Scientist: Which surface of the target does this binder cover?

Colleague: The target is a bacterial heavy metal transport/detoxification protein, possibly a single domain of it. The surface in question is made of two helices, the loops beside them and the start of a strand. The binder is a helical minibinder of 94 residues. Every structure and every effect on binding here comes from computation, not experiment.

Scientist: The target sequence is: MQTVTIIIKGMTCMGCVNSVKAVLKNLSGIAQVEVTLQPAQATIQYDSNNINIDQIEEAIVDAGFEVVN

The starting binder is: SERERELERRLRRAAEKESEEILKDAFEIAVMGLKEIGEDVSDYERRFRELAKKEDYEGIAEFLIKIVRLLMKSGDKEAEKYLKQILLMLREVQ

Folding the sequences together gives this model.
Amino acid sequence: MQTVTIIIKGMTCMGCVNSVKAVLKNLSGIAQVEVTLQPAQATIQYDSNNINIDQIEEAIVDAGFEVVN
Amino acid sequence: SERERELERRLRRAAEKESEEILKDAFEIAVMGLKEIGEDVSDYERRFRELAKKEDYEGIAEFLIKIVRLLMKSGDKEAEKYLKQILLMLREVQ
Repeated sequence: MQTVTIIIKGMTCMGCVNSVKAVLKNLSGIAQVEVTLQPAQATIQYDSNNINIDQIEEAIVDAGFEVVN
Repeated sequence: SERERELERRLRRAAEKESEEILKDAFEIAVMGLKEIGEDVSDYERRFRELAKKEDYEGIAEFLIKIVRLLMKSGDKEAEKYLKQILLMLREVQ
């Protein structure tokens, strides 16, 4: 299990937070997801044998948000 | 387009269910898109407040549909991100 924190631009309301939570929780290999507005970020616990950071970030971008590296 | 029709259906469904919070969140995202294409958002915010005060949920949905159509017509790549966010949010709550 590994943990990553991804700063997310464009996430401005609770509807956005809930959307990001849902997108991330639907990915295989995700154990836990915490998404906040202040700061605008997601903290994800994941199985690195099943999913990598690039796939997590791609899911966020596909949802219409920007990730900061 | 299929996406446009889906957005319209889901916005109208939120209005039929009188889902004020869903409609407000959709509008907040739409405002970000309007800013990207250079629209004066203060007028849009005033019009939204007037509709919300009247609890005119059907009017809010039709107002949002017009905004969504404007964002789609713009072809603006940054505004496109906000259209995706609106659709995803509507799918998750419905």

Each round makes a mutation in the current lead. What happens with I29W, in the binder's second helix?

Colleague: The starting design has no reliable placement on the target, so I29 has no contacts to describe. Predicted affinity is lower with tryptophan, and the placement stays uncertain. The large ring may be hard to accommodate, but that is a guess.

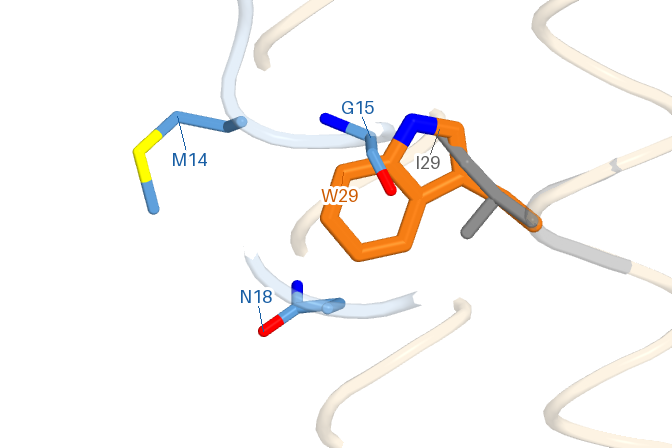
I29W near target M14, G15 and N18, with the old binder laid onto the new pose; the old side chain is gray, the new one orange and target residues blue. Dashes in these pictures mark polar contacts in a single prediction; the text goes by what most predictions agree on, which may be fewer bonds.

Scientist: What about reversing a charge in the fifth helix, with E92K?

Colleague: The partners of E92 are likewise unknown. The modelled interface deteriorates. Lysine gives no dependable pose, so the loss cannot be traced to any particular charge on the target.

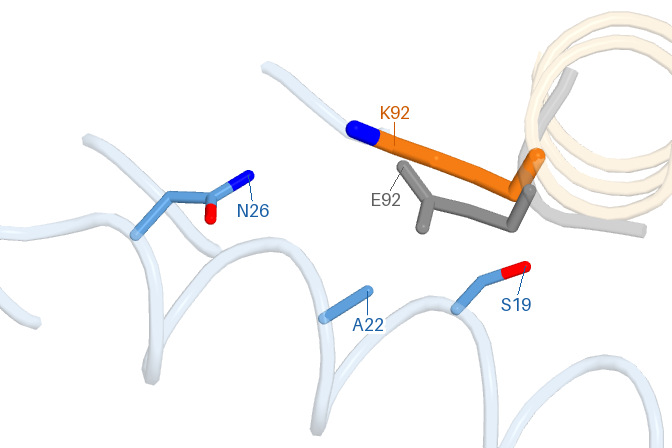
E92K with target S19, A22 and N26.

Scientist: And K81L, earlier in that helix?

Colleague: This trades a flexible, charged side chain with no established contacts for a hydrophobic one. The result is lower predicted affinity. The binder still has no settled position from which to read a cause.

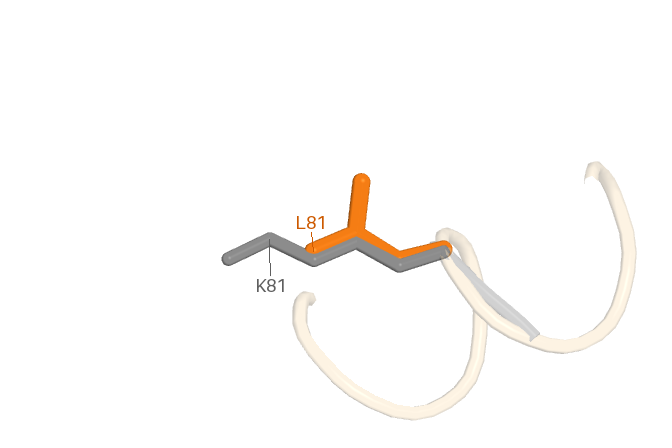
K81L with the old binder laid onto the new pose and no target residue near enough to draw.

Scientist: Suppose that position becomes small and polar, with K81S.

Colleague: Against the same starting lysine, the modelled interface deteriorates again, and the docking remains unclear. Both replacements remove a positive charge, but no contacts show whether that is the reason.

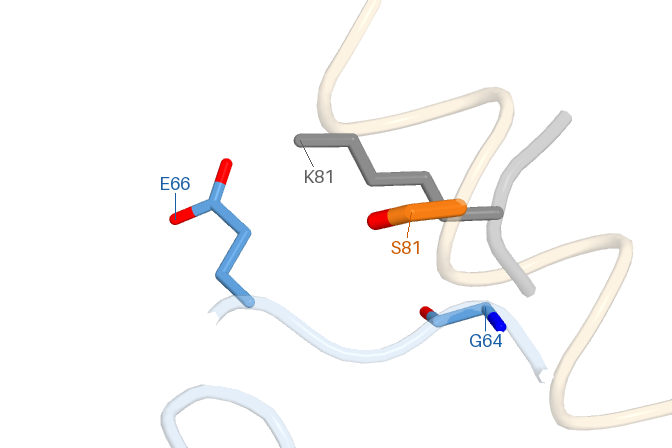
K81S with target G64 and E66.

Scientist: How does I29M fare?

Colleague: Methionine keeps the hydrophobic character of the unplaced isoleucine in an unbranched, more flexible form. Predicted affinity comes out lower, with no trustworthy pose. Since methionine and tryptophan both lose, the particular shape of isoleucine may matter.

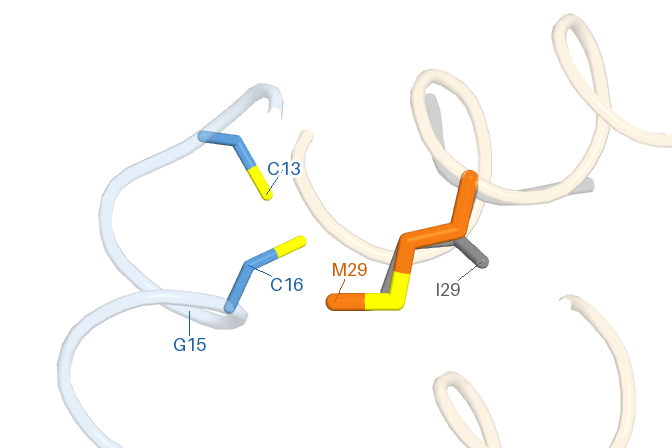
I29M with target C13, G15 and C16.

Scientist: What does E92G do?

Colleague: It removes the side chain of a glutamate whose partners are still undefined. The modelled interface deteriorates, and no clear binding mode emerges. Glycine can loosen a helix, but lysine also loses here, so the glutamate itself may be useful.

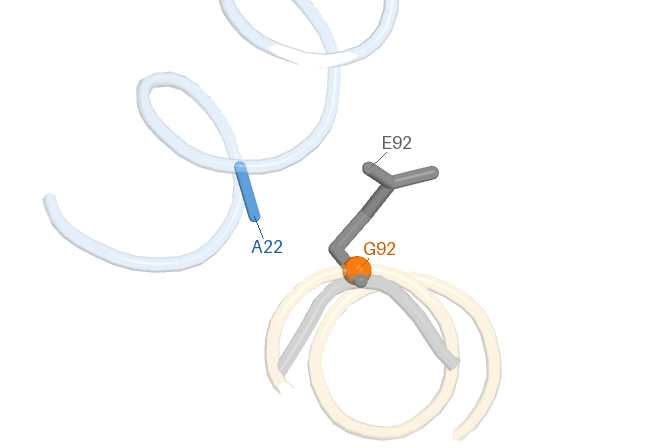
E92G near target A22, with the old binder laid onto the new pose.

Scientist: And M89N, also in the fifth helix?

Colleague: A hydrophobic methionine with no assignable contacts becomes a shorter, polar amide. This round gives lower predicted affinity. The pose is still unresolved, so lost hydrophobic surface and asparagine's weak preference for helices are only possible explanations.

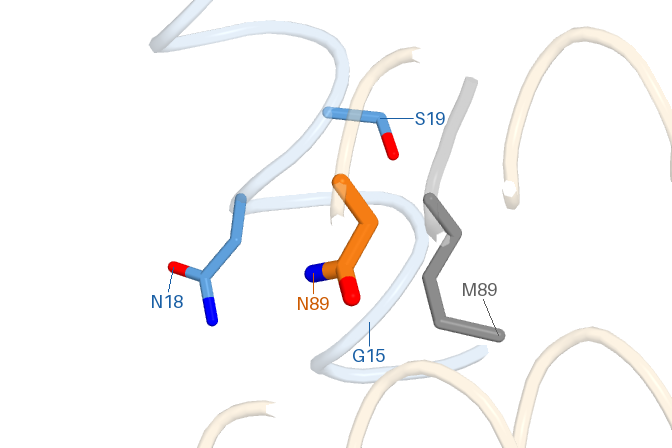
M89N with target G15, N18 and S19.

Scientist: What about its neighbour, with L88Y?

Colleague: L88 has no known partners in the starting design. With tyrosine the modelled interface improves, and this becomes the current lead. The binder now takes a definite pose, with Y88 resting against target V23, D62 and A63 and hydrogen bonding to D62. Tyrosine probably suits this mixed patch because its ring can cover the small hydrophobic side chains while its hydroxyl can reach the acid.

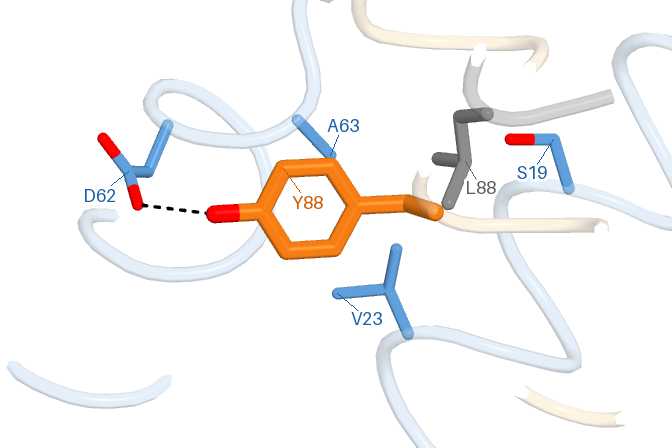
L88Y with target S19, V23, D62 and A63.

Scientist: With Y88 in place, what does D25A do?

Colleague: D25, in the binder's second helix, lies against target G15 and N18 and hydrogen bonds to N18. Predicted affinity is lower with alanine, and the pose becomes uncertain again. A methyl group cannot accept a hydrogen bond, which suggests that the aspartate helps to locate this helix on the target.

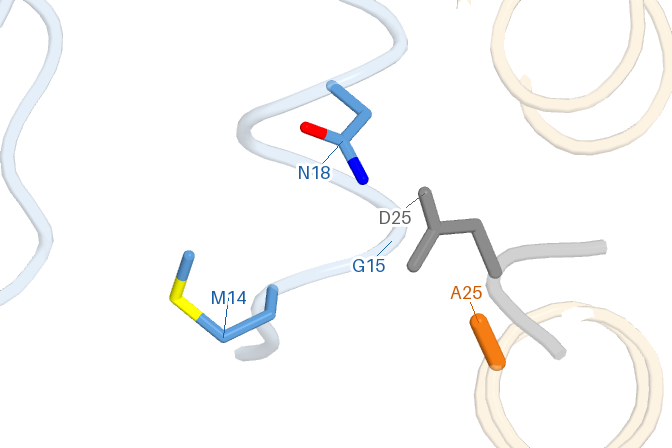
D25A with target M14, G15 and N18.

Scientist: How about Q85E, in the fifth helix?

Colleague: The backbone of Q85 hydrogen bonds to target S19 and to the backbone of A63. The residue also hydrogen bonds to the backbone of target G64 and nestles against G64 and F65. With glutamate, the modelled interface deteriorates sharply, and no reliable pose survives. The two side chains have nearly the same shape, but glutamate cannot donate a hydrogen bond as the amide can. Its charge is probably also costly to bury beside backbone carbonyls.

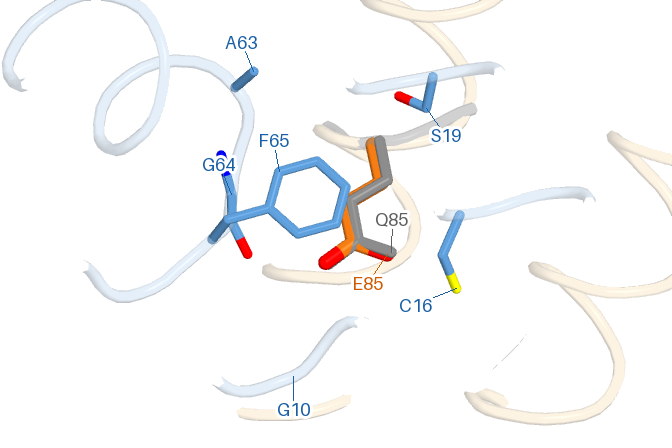
Q85E laid onto the earlier design's pose, with target residues including S19, A63, G64 and F65.

Scientist: And K84L, next door?

Colleague: K84 touches target A63 and G64. Predicted affinity is essentially unchanged, so the current lead keeps its lysine. Leucine retains the contact with G64 but not A63, which suggests that neither the charge nor the A63 contact contributes much.

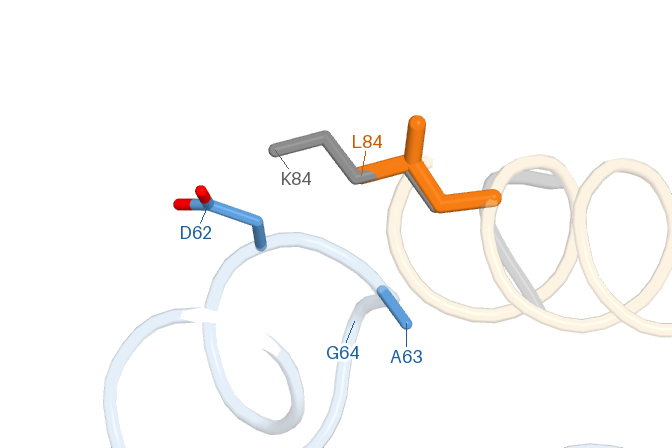
K84L with target D62, A63 and G64.

Scientist: What happens with K81I?

Colleague: In the current lead, K81 leans on target G64. Isoleucine gives much lower predicted affinity, and the binder loses its defined placement. A hydrophobic side chain that branches close to the backbone may fit poorly against this loop, though the G64 contact alone doesn't explain so large a loss.

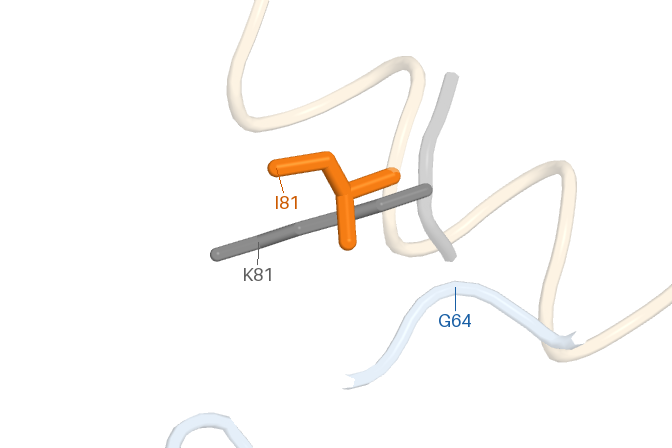
K81I with target G64.

Scientist: What about Y82R, one step along the helix?

Colleague: Y82 makes no consistent contact with the target. The modelled interface improves greatly, and R82 joins Y88 in the current lead. Arginine hydrogen bonds to the backbone of target G10 and to T12. Its length and its hydrogen bond donors probably let it engage a loop that tyrosine leaves unused. Binder E78 also comes close to the similarly charged target E66, but any repulsion is apparently outweighed.

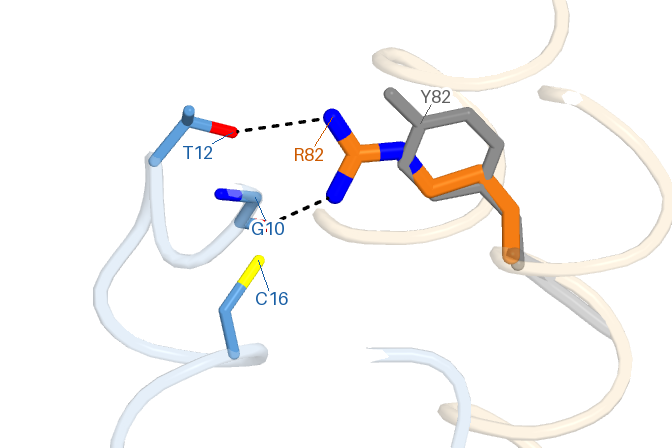
Y82R with target G10, T12 and C16.

Scientist: How does M89L compare with that design?

Colleague: M89 sits against target S19. Predicted affinity is much higher with leucine, so the mutation is carried forward. L89 contacts target N18 as well as S19. A compact, less flexible hydrophobic side chain that favors helices may fit this helical face more snugly. That would also agree with the earlier loss for asparagine, which is similar in shape but polar.

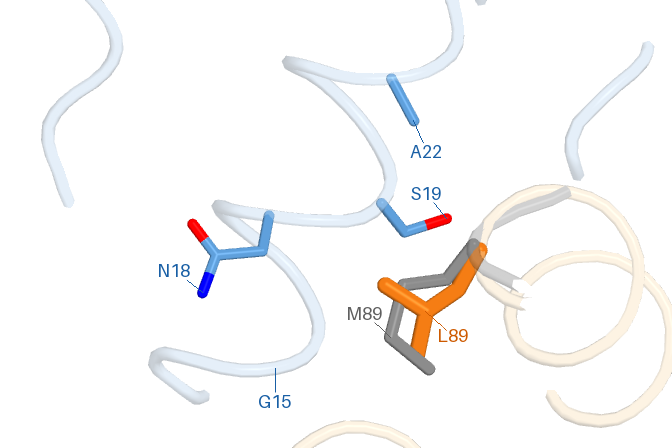
M89L with target G15, N18, S19 and A22.

Scientist: And E2R, in the first helix?

Colleague: E2 has no persistent partner on the target. The modelled interface holds about level, and the current lead stays as it is. Arginine finds no partner either, so the charge reversal is probably too remote to matter.

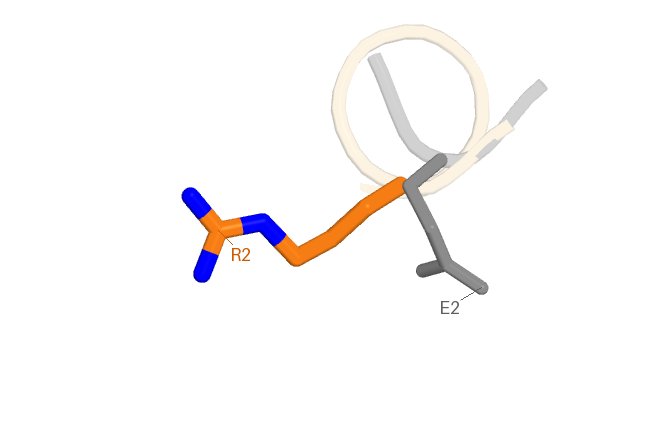
E2R with no target residue near enough to draw.

Scientist: What does a charge reversal do in R82E?

Colleague: R82 holds those hydrogen bonds to target G10 and T12. With glutamate, predicted affinity is lower. E82 makes no lasting contact, plausibly because it is shorter and lacks arginine's donors. Elsewhere, binder M32 meets target C16 and binder K84 meets target A63, but these gains do not make up the difference.

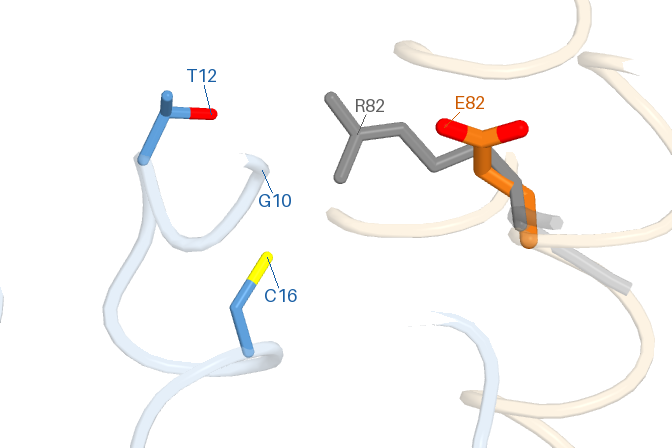
R82E with target G10, T12 and C16.

Scientist: What about K81S, this time in the current lead?

Colleague: K81 now touches target G64 and forms a salt bridge with target E66. Predicted affinity stays about the same, and lysine is retained. Serine keeps the G64 contact without the salt bridge, so that ion pair seems to add little. The same mutation is unfavorable in the starting design; perhaps the contacts gained since then make the binder more tolerant here.

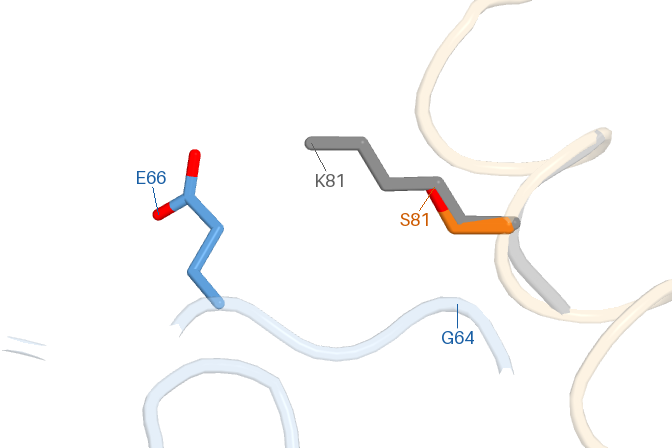
K81S with target G64 and E66.

Scientist: And R82L?

Colleague: This puts a hydrophobic side chain in place of the arginine bonded to target G10 and T12. The modelled interface deteriorates severely. Leucine has no stable contact with the target, and binder Y88 loses its packing against target D62, although binder M32 and K84 again pick up target C16 and A63. The missing loop hydrogen bonds probably account for part of the loss, and the disturbance at Y88 may be why leucine costs more than glutamate.

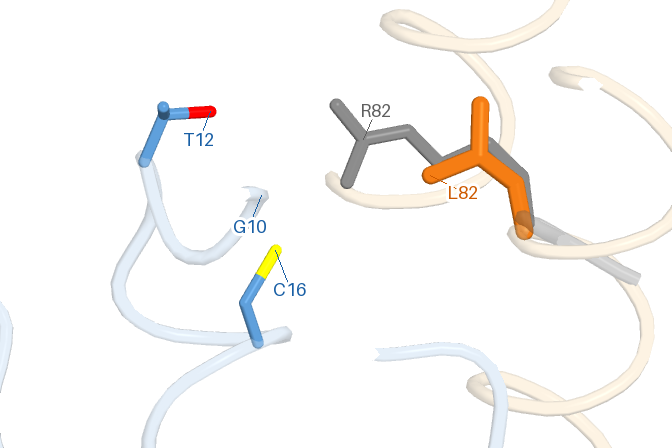
R82L with target G10, T12 and C16.

Scientist: Which design comes out best overall?

Colleague: The one carrying L88Y, Y82R and M89L. Its predicted affinity is far higher than that of the starting design, and its interface is modelled with confidence. Its sequence is: SERERELERRLRRAAEKESEEILKDAFEIAVMGLKEIGEDVSDYERRFRELAKKEDYEGIAEFLIKIVRLLMKSGDKEAEKRLKQILYLLREVQ

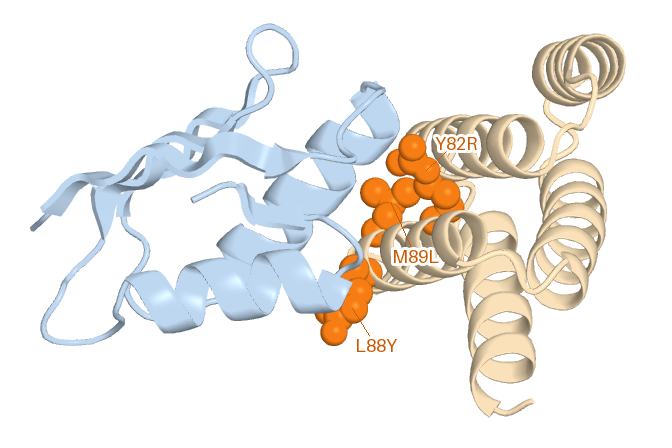
The whole final complex, with the target pale blue, the binder pale orange and the side chains changed by Y82R, L88Y and M89L as orange spheres.

Scientist: So what does this target want from a binder?

Colleague: The predictions favor a binder whose fifth helix supplies both hydrogen bond donors and close packing. They favor arginine at 82 to reach the target's G10 and T12 loop, and neutral glutamine at 85 against the target backbone around A63 and G64. Tyrosine at 88 covers target V23, D62 and A63; its hydrogen bond to D62 is absent from the final model, so the packing may be what counts. Leucine at 89 fits against target N18 and S19.

On the second helix, the predictions favor aspartate at 25 to hydrogen bond with target N18, and isoleucine at 29 against target G15 and C16. Binder E28 touches target C13 and bonds to the backbone of G15, though no mutation tests it. Back on the fifth helix, E92 rests on target A22. The preferences at 29 and 92 are less secure, because they come from designs with no settled pose.

Scientist: And what should a design avoid?

Colleague: The predictions argue most strongly against glutamate at binder position 85, leucine at 82 and isoleucine at 81. They also disfavor glutamate at 82, leucine at 81, alanine at 25 and asparagine at 89. The charges at 2 and 84, and at 81 once the other contacts are in place, appear to matter little. What the predictions reward is hydrogen bonding to the target's loops together with well-fitted side chains against its helices.